Client: What is the target, and where is its site?

Consultant: It is 2-amino-4-hydroxy-6-hydroxymethyldihydropteridine pyrophosphokinase, a folate-pathway enzyme from Segatella. The site is mostly helical, with a few adjoining loop residues.

Client: The target sequence is: MSNSVKIILSIGSNVNQMENVLYAKSLLKCLLDNIHFTEMIWTEPIGIVSDKYVNCMAEAMTAMHLDKLQFELKKIEQLCGRQPEDKERGTVHMDIDILKYGDKRLHLKDWERPYVKQLMVLL

The starting binder, a nanobody, is: EVQLQESGGGLVQAGGSLRLSCAASGSTFSSYNFGWYRQAPGKQREVVAVIFSNGIANYVDSVKGRFTISRDNAKNTVYLQMNSLKPEDTAVYYCNVFRPGGRRGNEWGKGTLVTVSS

The predicted pose of the binder on its target:
């Protein structure tokens, strides 16, 4: 695809952490091209009281426009069990955030998080 | 609530194979996700493989290519085929359920012991 862009994703879960991250990784391999994942690491929650997280990051290529990519990632989050009640429970079944889409950086505050700095070096 | 019973463990030489079974009782087997877990002496229980209600499976890196998780909804059974076994695979193996949006089952069974001799 001559119009592919490079993307960077942040992936995290604080419930059924390993299982949900493994599931999301499988679905992302089907969705995206040339995907590479970092190791999965356990991290402490930031700014909320909740269970520990498992996080990893990924680098991939996609021909999808940003809005289509966001739509597809939302579907993967729902497949991992995201529910309306999760916010009040501090539960994150699956969060998949686009940190970079081509030359565009997103979620700028997340770039300063310790686990992002740690894992970004491994991409 | 689903009740789970693991079986199929035993003593095997390195390079050998075993197939573990997880028999489930209850009415909602096809809607559940399942995982195989293991606990080696002195270590934390860890996930080995997962299989989701839609049939997608995934594995931790240490077993990828050697282990295969599968399910038979007609028999209410989840399997773990273990090939090319290594002494490092020695552990008590457990199965458990989880639903999308739910938690793992609250109770672990007795598990089934796999011993891989060199």

Consultant: Numbering runs sequentially along each chain, not by an antibody scheme. Every structure and binding effect here is predicted; none is measured.

Client: Could F52→N, in CDR2, cost the binder some grip?

Consultant: Yes, the predicted grip loosens. Neither the start nor this mutant has a reliable pose, so contacts cannot explain why. The start remains the baseline, the design each mutation is made on and compared with.

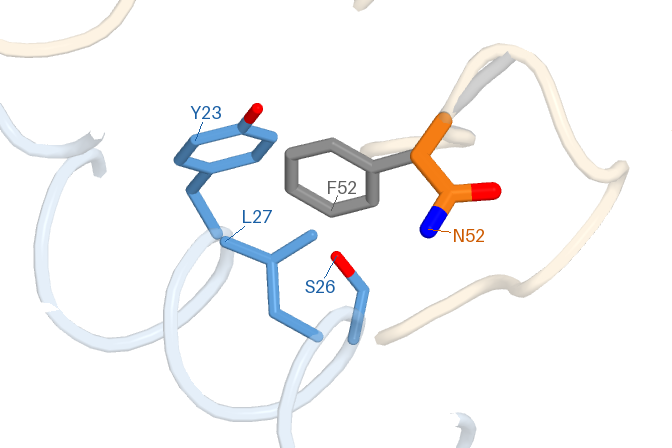
F52→N beside target Y23, S26 and L27, with the old side chain gray, the new one orange and target residues blue. Throughout, dashed lines are the polar contacts of just the one model drawn; the description keeps to bonds found in a majority of the models.

Client: Does the CDR3 mutant P100→D bind more tightly or more loosely?

Consultant: More loosely, by prediction. A rigid proline gives way to an acid, but neither version settles convincingly on the target, leaving the cause open.

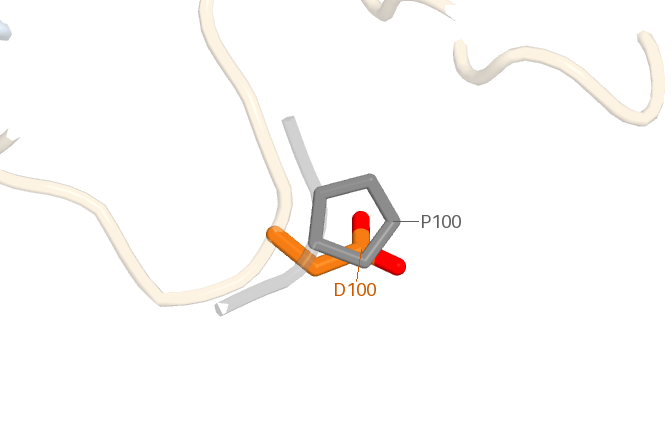
P100→D, with no target residue near enough to draw.

Client: Describe the change in predicted affinity from F52→L.

Consultant: Predicted affinity rises sharply, and this becomes the baseline. The previously uncertain pose is now well defined, with leucine against target Y23 and S26. The spot seems to suit a hydrophobic side chain smaller than phenylalanine.

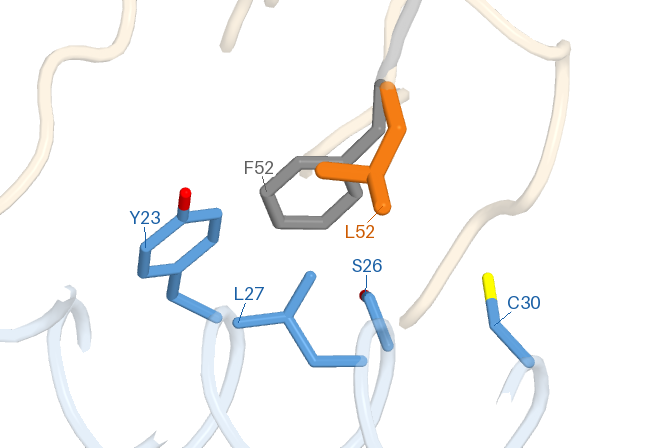
F52→L with target Y23, S26, L27 and C30.

Client: With L52→T, would the binder hold on more firmly?

Consultant: No, less firmly in the model, so leucine stays. Threonine keeps target Y23 but loses S26, and binder F98 leaves target E19. A new hydrogen bond joins the backbone of binder I56 to target S26, but apparently cannot make up for the shorter, more polar side chain.

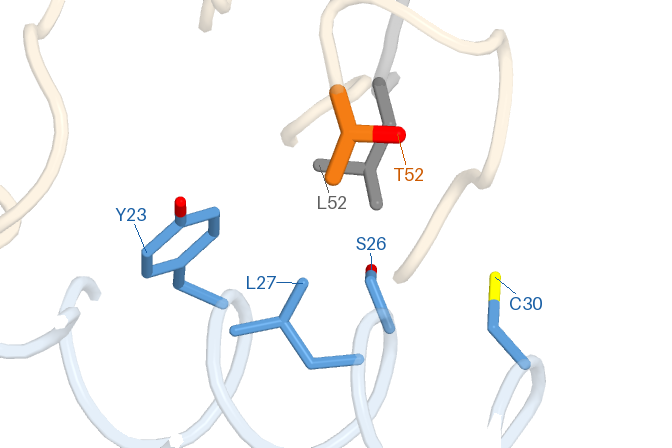
L52→T with target Y23, S26, L27 and C30.

Client: Does the CDR2 mutant N58→K bind less or more avidly?

Consultant: Far less avidly, by prediction. Asparagine rests against target K25 and K29 and hydrogen-bonds to S26 and K29. With lysine no dependable pose remains, plausibly because the two target lysines repel it.

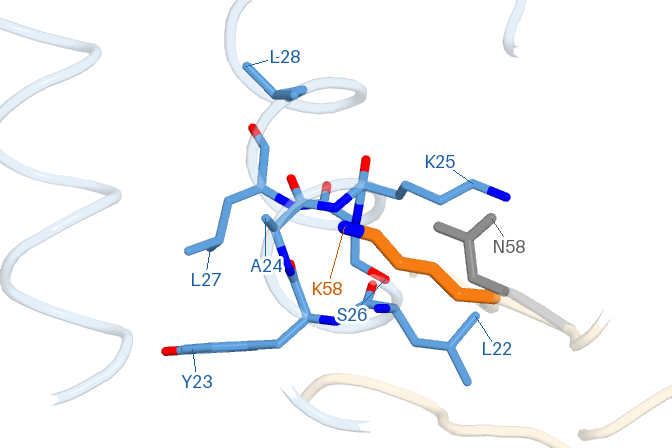
N58→K laid onto the earlier pose, with target residues L22 through L28.

Client: After F98→W, in CDR3, does binding go down?

Consultant: Yes, predicted binding drops steeply. Phenylalanine touches target E19 and Y23, while tryptophan keeps only Y23. Binder L52 gains target L27 and binder V60 gains target M18, suggesting that the larger ring shifts the whole fit.

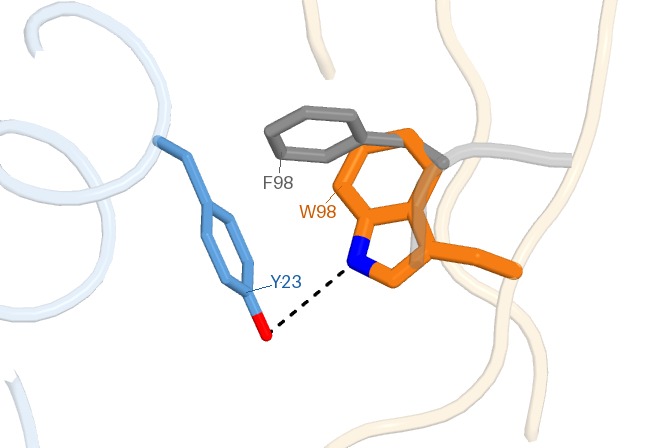
F98→W with target Y23.

Client: Could N58→H weaken the grip?

Consultant: Yes, the computed grip loosens greatly, and the pose becomes uncertain. The histidine ring probably cannot reproduce asparagine's hydrogen bonds to target S26 and K29.

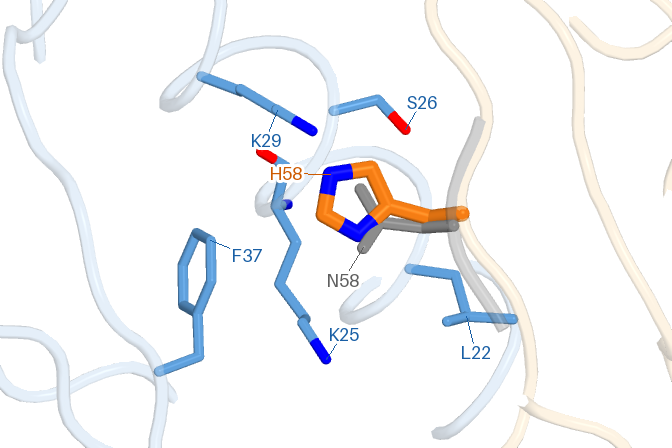
N58→H with target L22, K25, S26, K29 and F37.

Client: Is binding tighter or looser with I56→L, in CDR2?

Consultant: Looser, as modelled. Isoleucine lies across target S26, K29 and C30, whereas leucine meets only C30. The two are the same size, so the position of the branch probably matters.

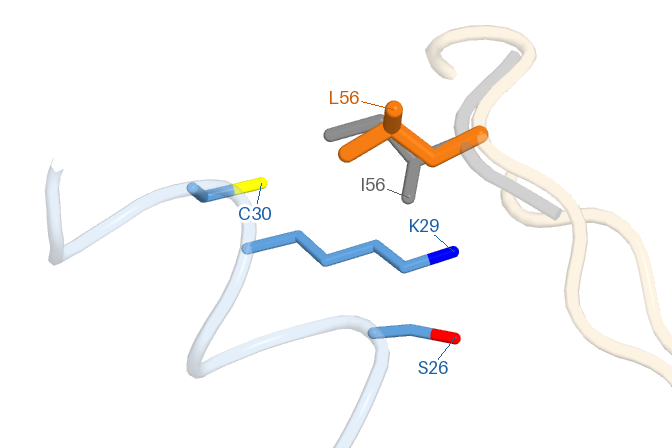
I56→L with target S26, K29 and C30.

Client: What does F98→M do to affinity?

Consultant: Predicted affinity holds about steady, and the baseline keeps phenylalanine. Flexible, nonpolar methionine covers the same target residues, E19 and Y23, although binder Y37 loses its hydrogen bond to E19. An aromatic ring appears optional here.

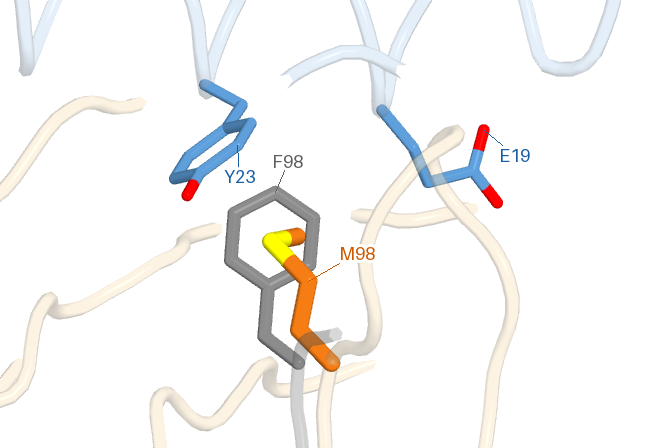
F98→M with target E19 and Y23.

Client: Would I56→N give a firmer hold?

Consultant: No, the expected hold is weaker. Of isoleucine's three target partners, asparagine retains only S26, and binder N58 loses its hydrogen bond to target K29. Isoleucine may help hold that neighboring bond in place.

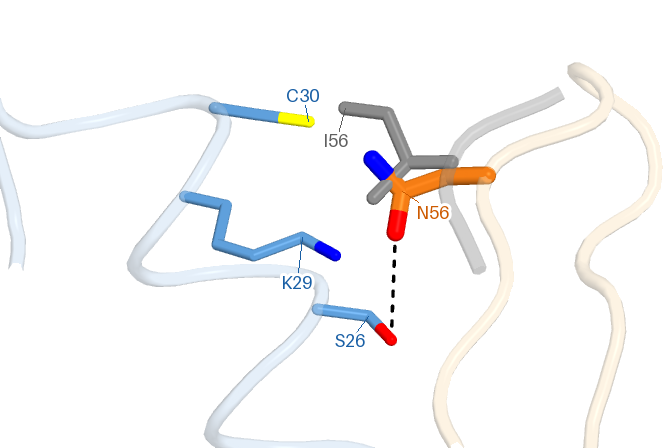
I56→N with target S26, K29 and C30.

Client: Is the N58→L mutant less or more avid than the baseline?

Consultant: Far less avid, by prediction. Leucine's side chain cannot hydrogen-bond, and it trades target K25, S26 and K29 for L22 and Y23. Binder V50 loses target L22, and binder I56 loses target S26 and C30. A greasy residue here seems to pull CDR2 out of place.

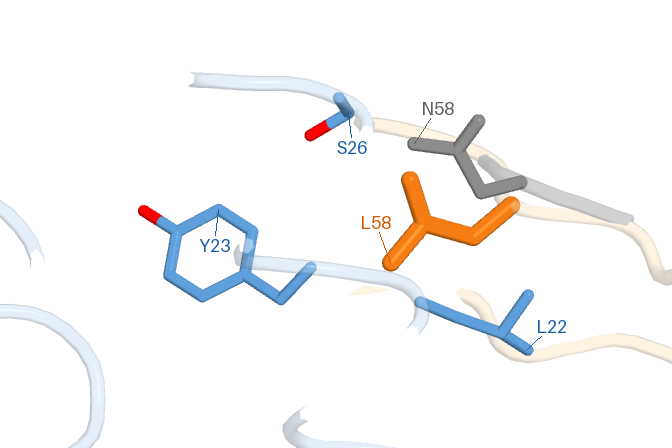
N58→L with target L22, Y23 and S26.

Client: Does binding fall after the CDR3 mutation R104→H?

Consultant: No, predicted binding stays about level, and arginine is retained. Its salt bridge to target E19 becomes a hydrogen bond from histidine, so a full positive charge seems unnecessary there.

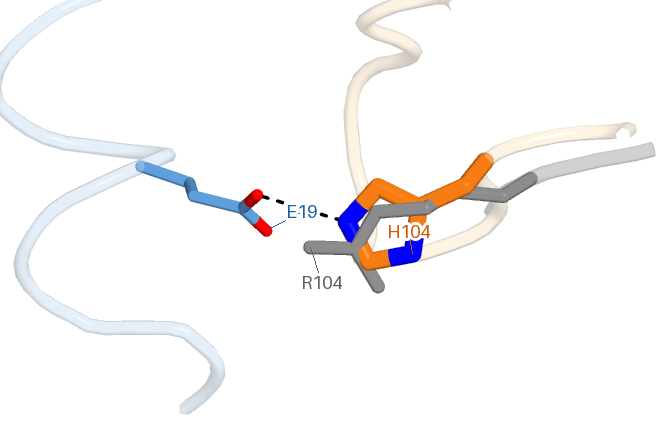
R104→H with target E19.

Client: Could T28→I, in CDR1, cost some grip?

Consultant: No, the predicted grip tightens, and the mutation joins F52→L in the baseline. Neither threonine nor isoleucine touches the target consistently, so contacts do not explain the gain.

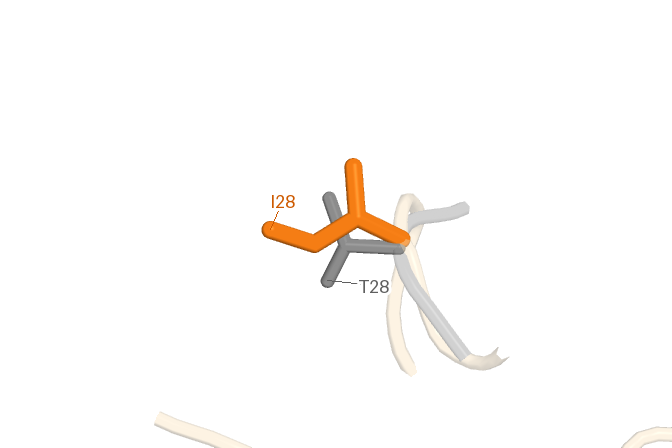
T28→I, with no target residue near enough to draw.

Client: Does V50→I, in CDR2, bind more tightly or more loosely?

Consultant: Neither; it is predicted to bind about as well, so valine stays. Isoleucine keeps target L22 and adds Y23, while binder N58 also reaches L22. The extra methyl group seems to fit without adding much.

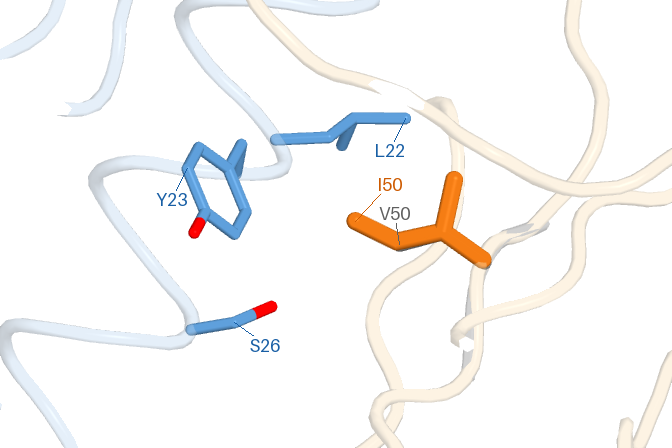
V50→I with target L22, Y23 and S26.

Client: Describe how affinity changes with F98→Y.

Consultant: Predicted affinity falls sharply. Tyrosine keeps target Y23 but loses E19, as tryptophan does, and binder P100 comes away from Y23. Since methionine is tolerated, the likely trouble is the added bulk or polarity of those two rings.

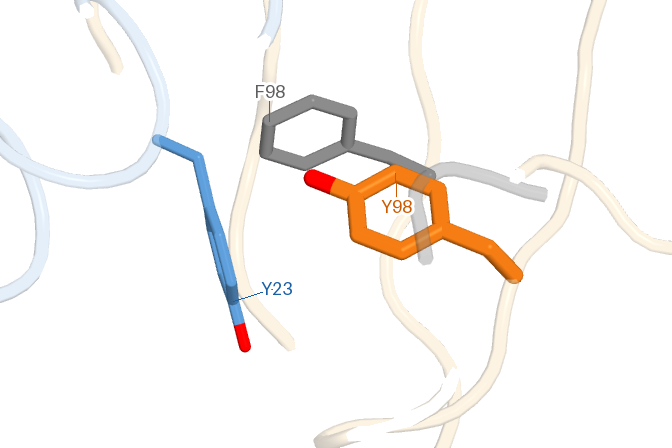
F98→Y with target Y23.

Client: With G101→R, in CDR3, would the binder hold more firmly?

Consultant: No, less firmly in the model, so glycine stays. Glycine just grazes target L79, C80 and G81, while arginine lies against target H93 instead. The loop may need glycine's small size or flexibility.

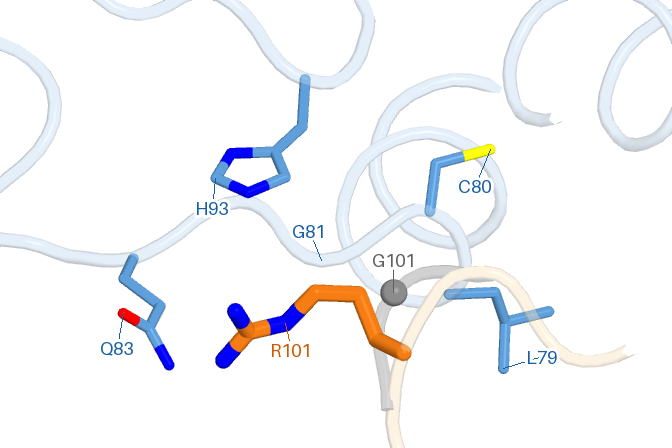
G101→R with target L79, C80, G81, Q83 and H93.

Client: Does the N58→E mutant bind less or more avidly?

Consultant: More avidly, by prediction, and it becomes the baseline. Asparagine's hydrogen bonds to target S26 and K29 give way to salt bridges with K25 and K29, and glutamate nestles against both lysines, L22 and S26. Matching charge probably explains why it helps where lysine, histidine and leucine hurt, even though binder K64 now sits near the similarly charged target K25.

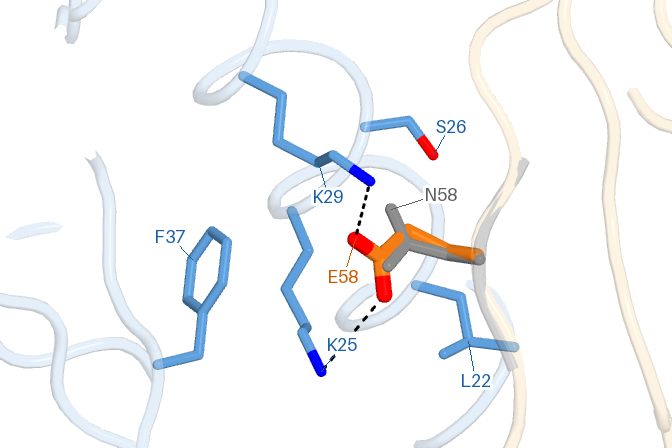
N58→E with target L22, K25, S26, K29 and F37.

Client: Which design is best overall?

Consultant: The one carrying T28→I, F52→L and N58→E. It has a confidently modelled interface and is predicted to bind far better than the start.

Its sequence is: EVQLQESGGGLVQAGGSLRLSCAASGSIFSSYNFGWYRQAPGKQREVVAVILSNGIAEYVDSVKGRFTISRDNAKNTVYLQMNSLKPEDTAVYYCNVFRPGGRRGNEWGKGTLVTVSS

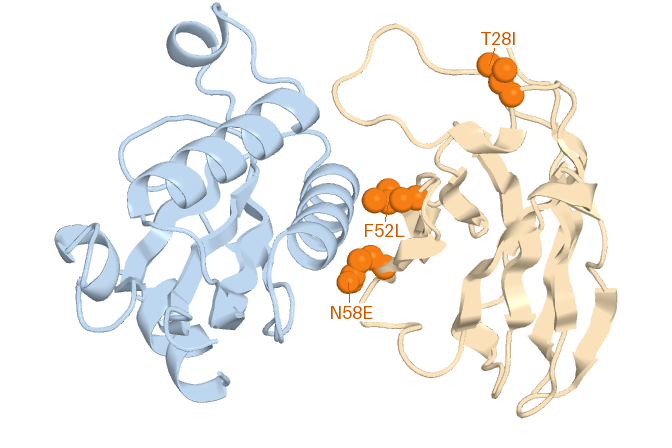
The whole final complex, with the target pale blue, the binder pale orange and side chains that differ from the start as orange spheres.

Client: What does this target want from a binder?

Consultant: The predictions favor close coverage of the target's helical stretch from M18 to K29, largely by CDR2. That means an acid at binder position 58, facing target K25 and K29, and a medium-sized aliphatic residue, leucine, at 52, against target Y23 and S26. Position 56 favors isoleucine, against target S26 and K29, while 50 accepts valine or isoleucine over target L22.

In CDR3, they favor phenylalanine or methionine at 98, spanning target E19 and Y23, with proline kept at 100 and glycine at 101. The framework also takes part, though no mutant tests it: binder Y37 hydrogen-bonds to target E19, binder V47 and V60 cover target M18, and binder D61 bonds to the backbone of target M40. Isoleucine at binder position 28 helps for no evident reason.

The predictions argue against lysine, histidine or leucine at 58, phenylalanine or small polar residues at 52, leucine or asparagine at 56, larger rings at 98, and arginine at 101. They favor matched shape and charge over simply adding contacts.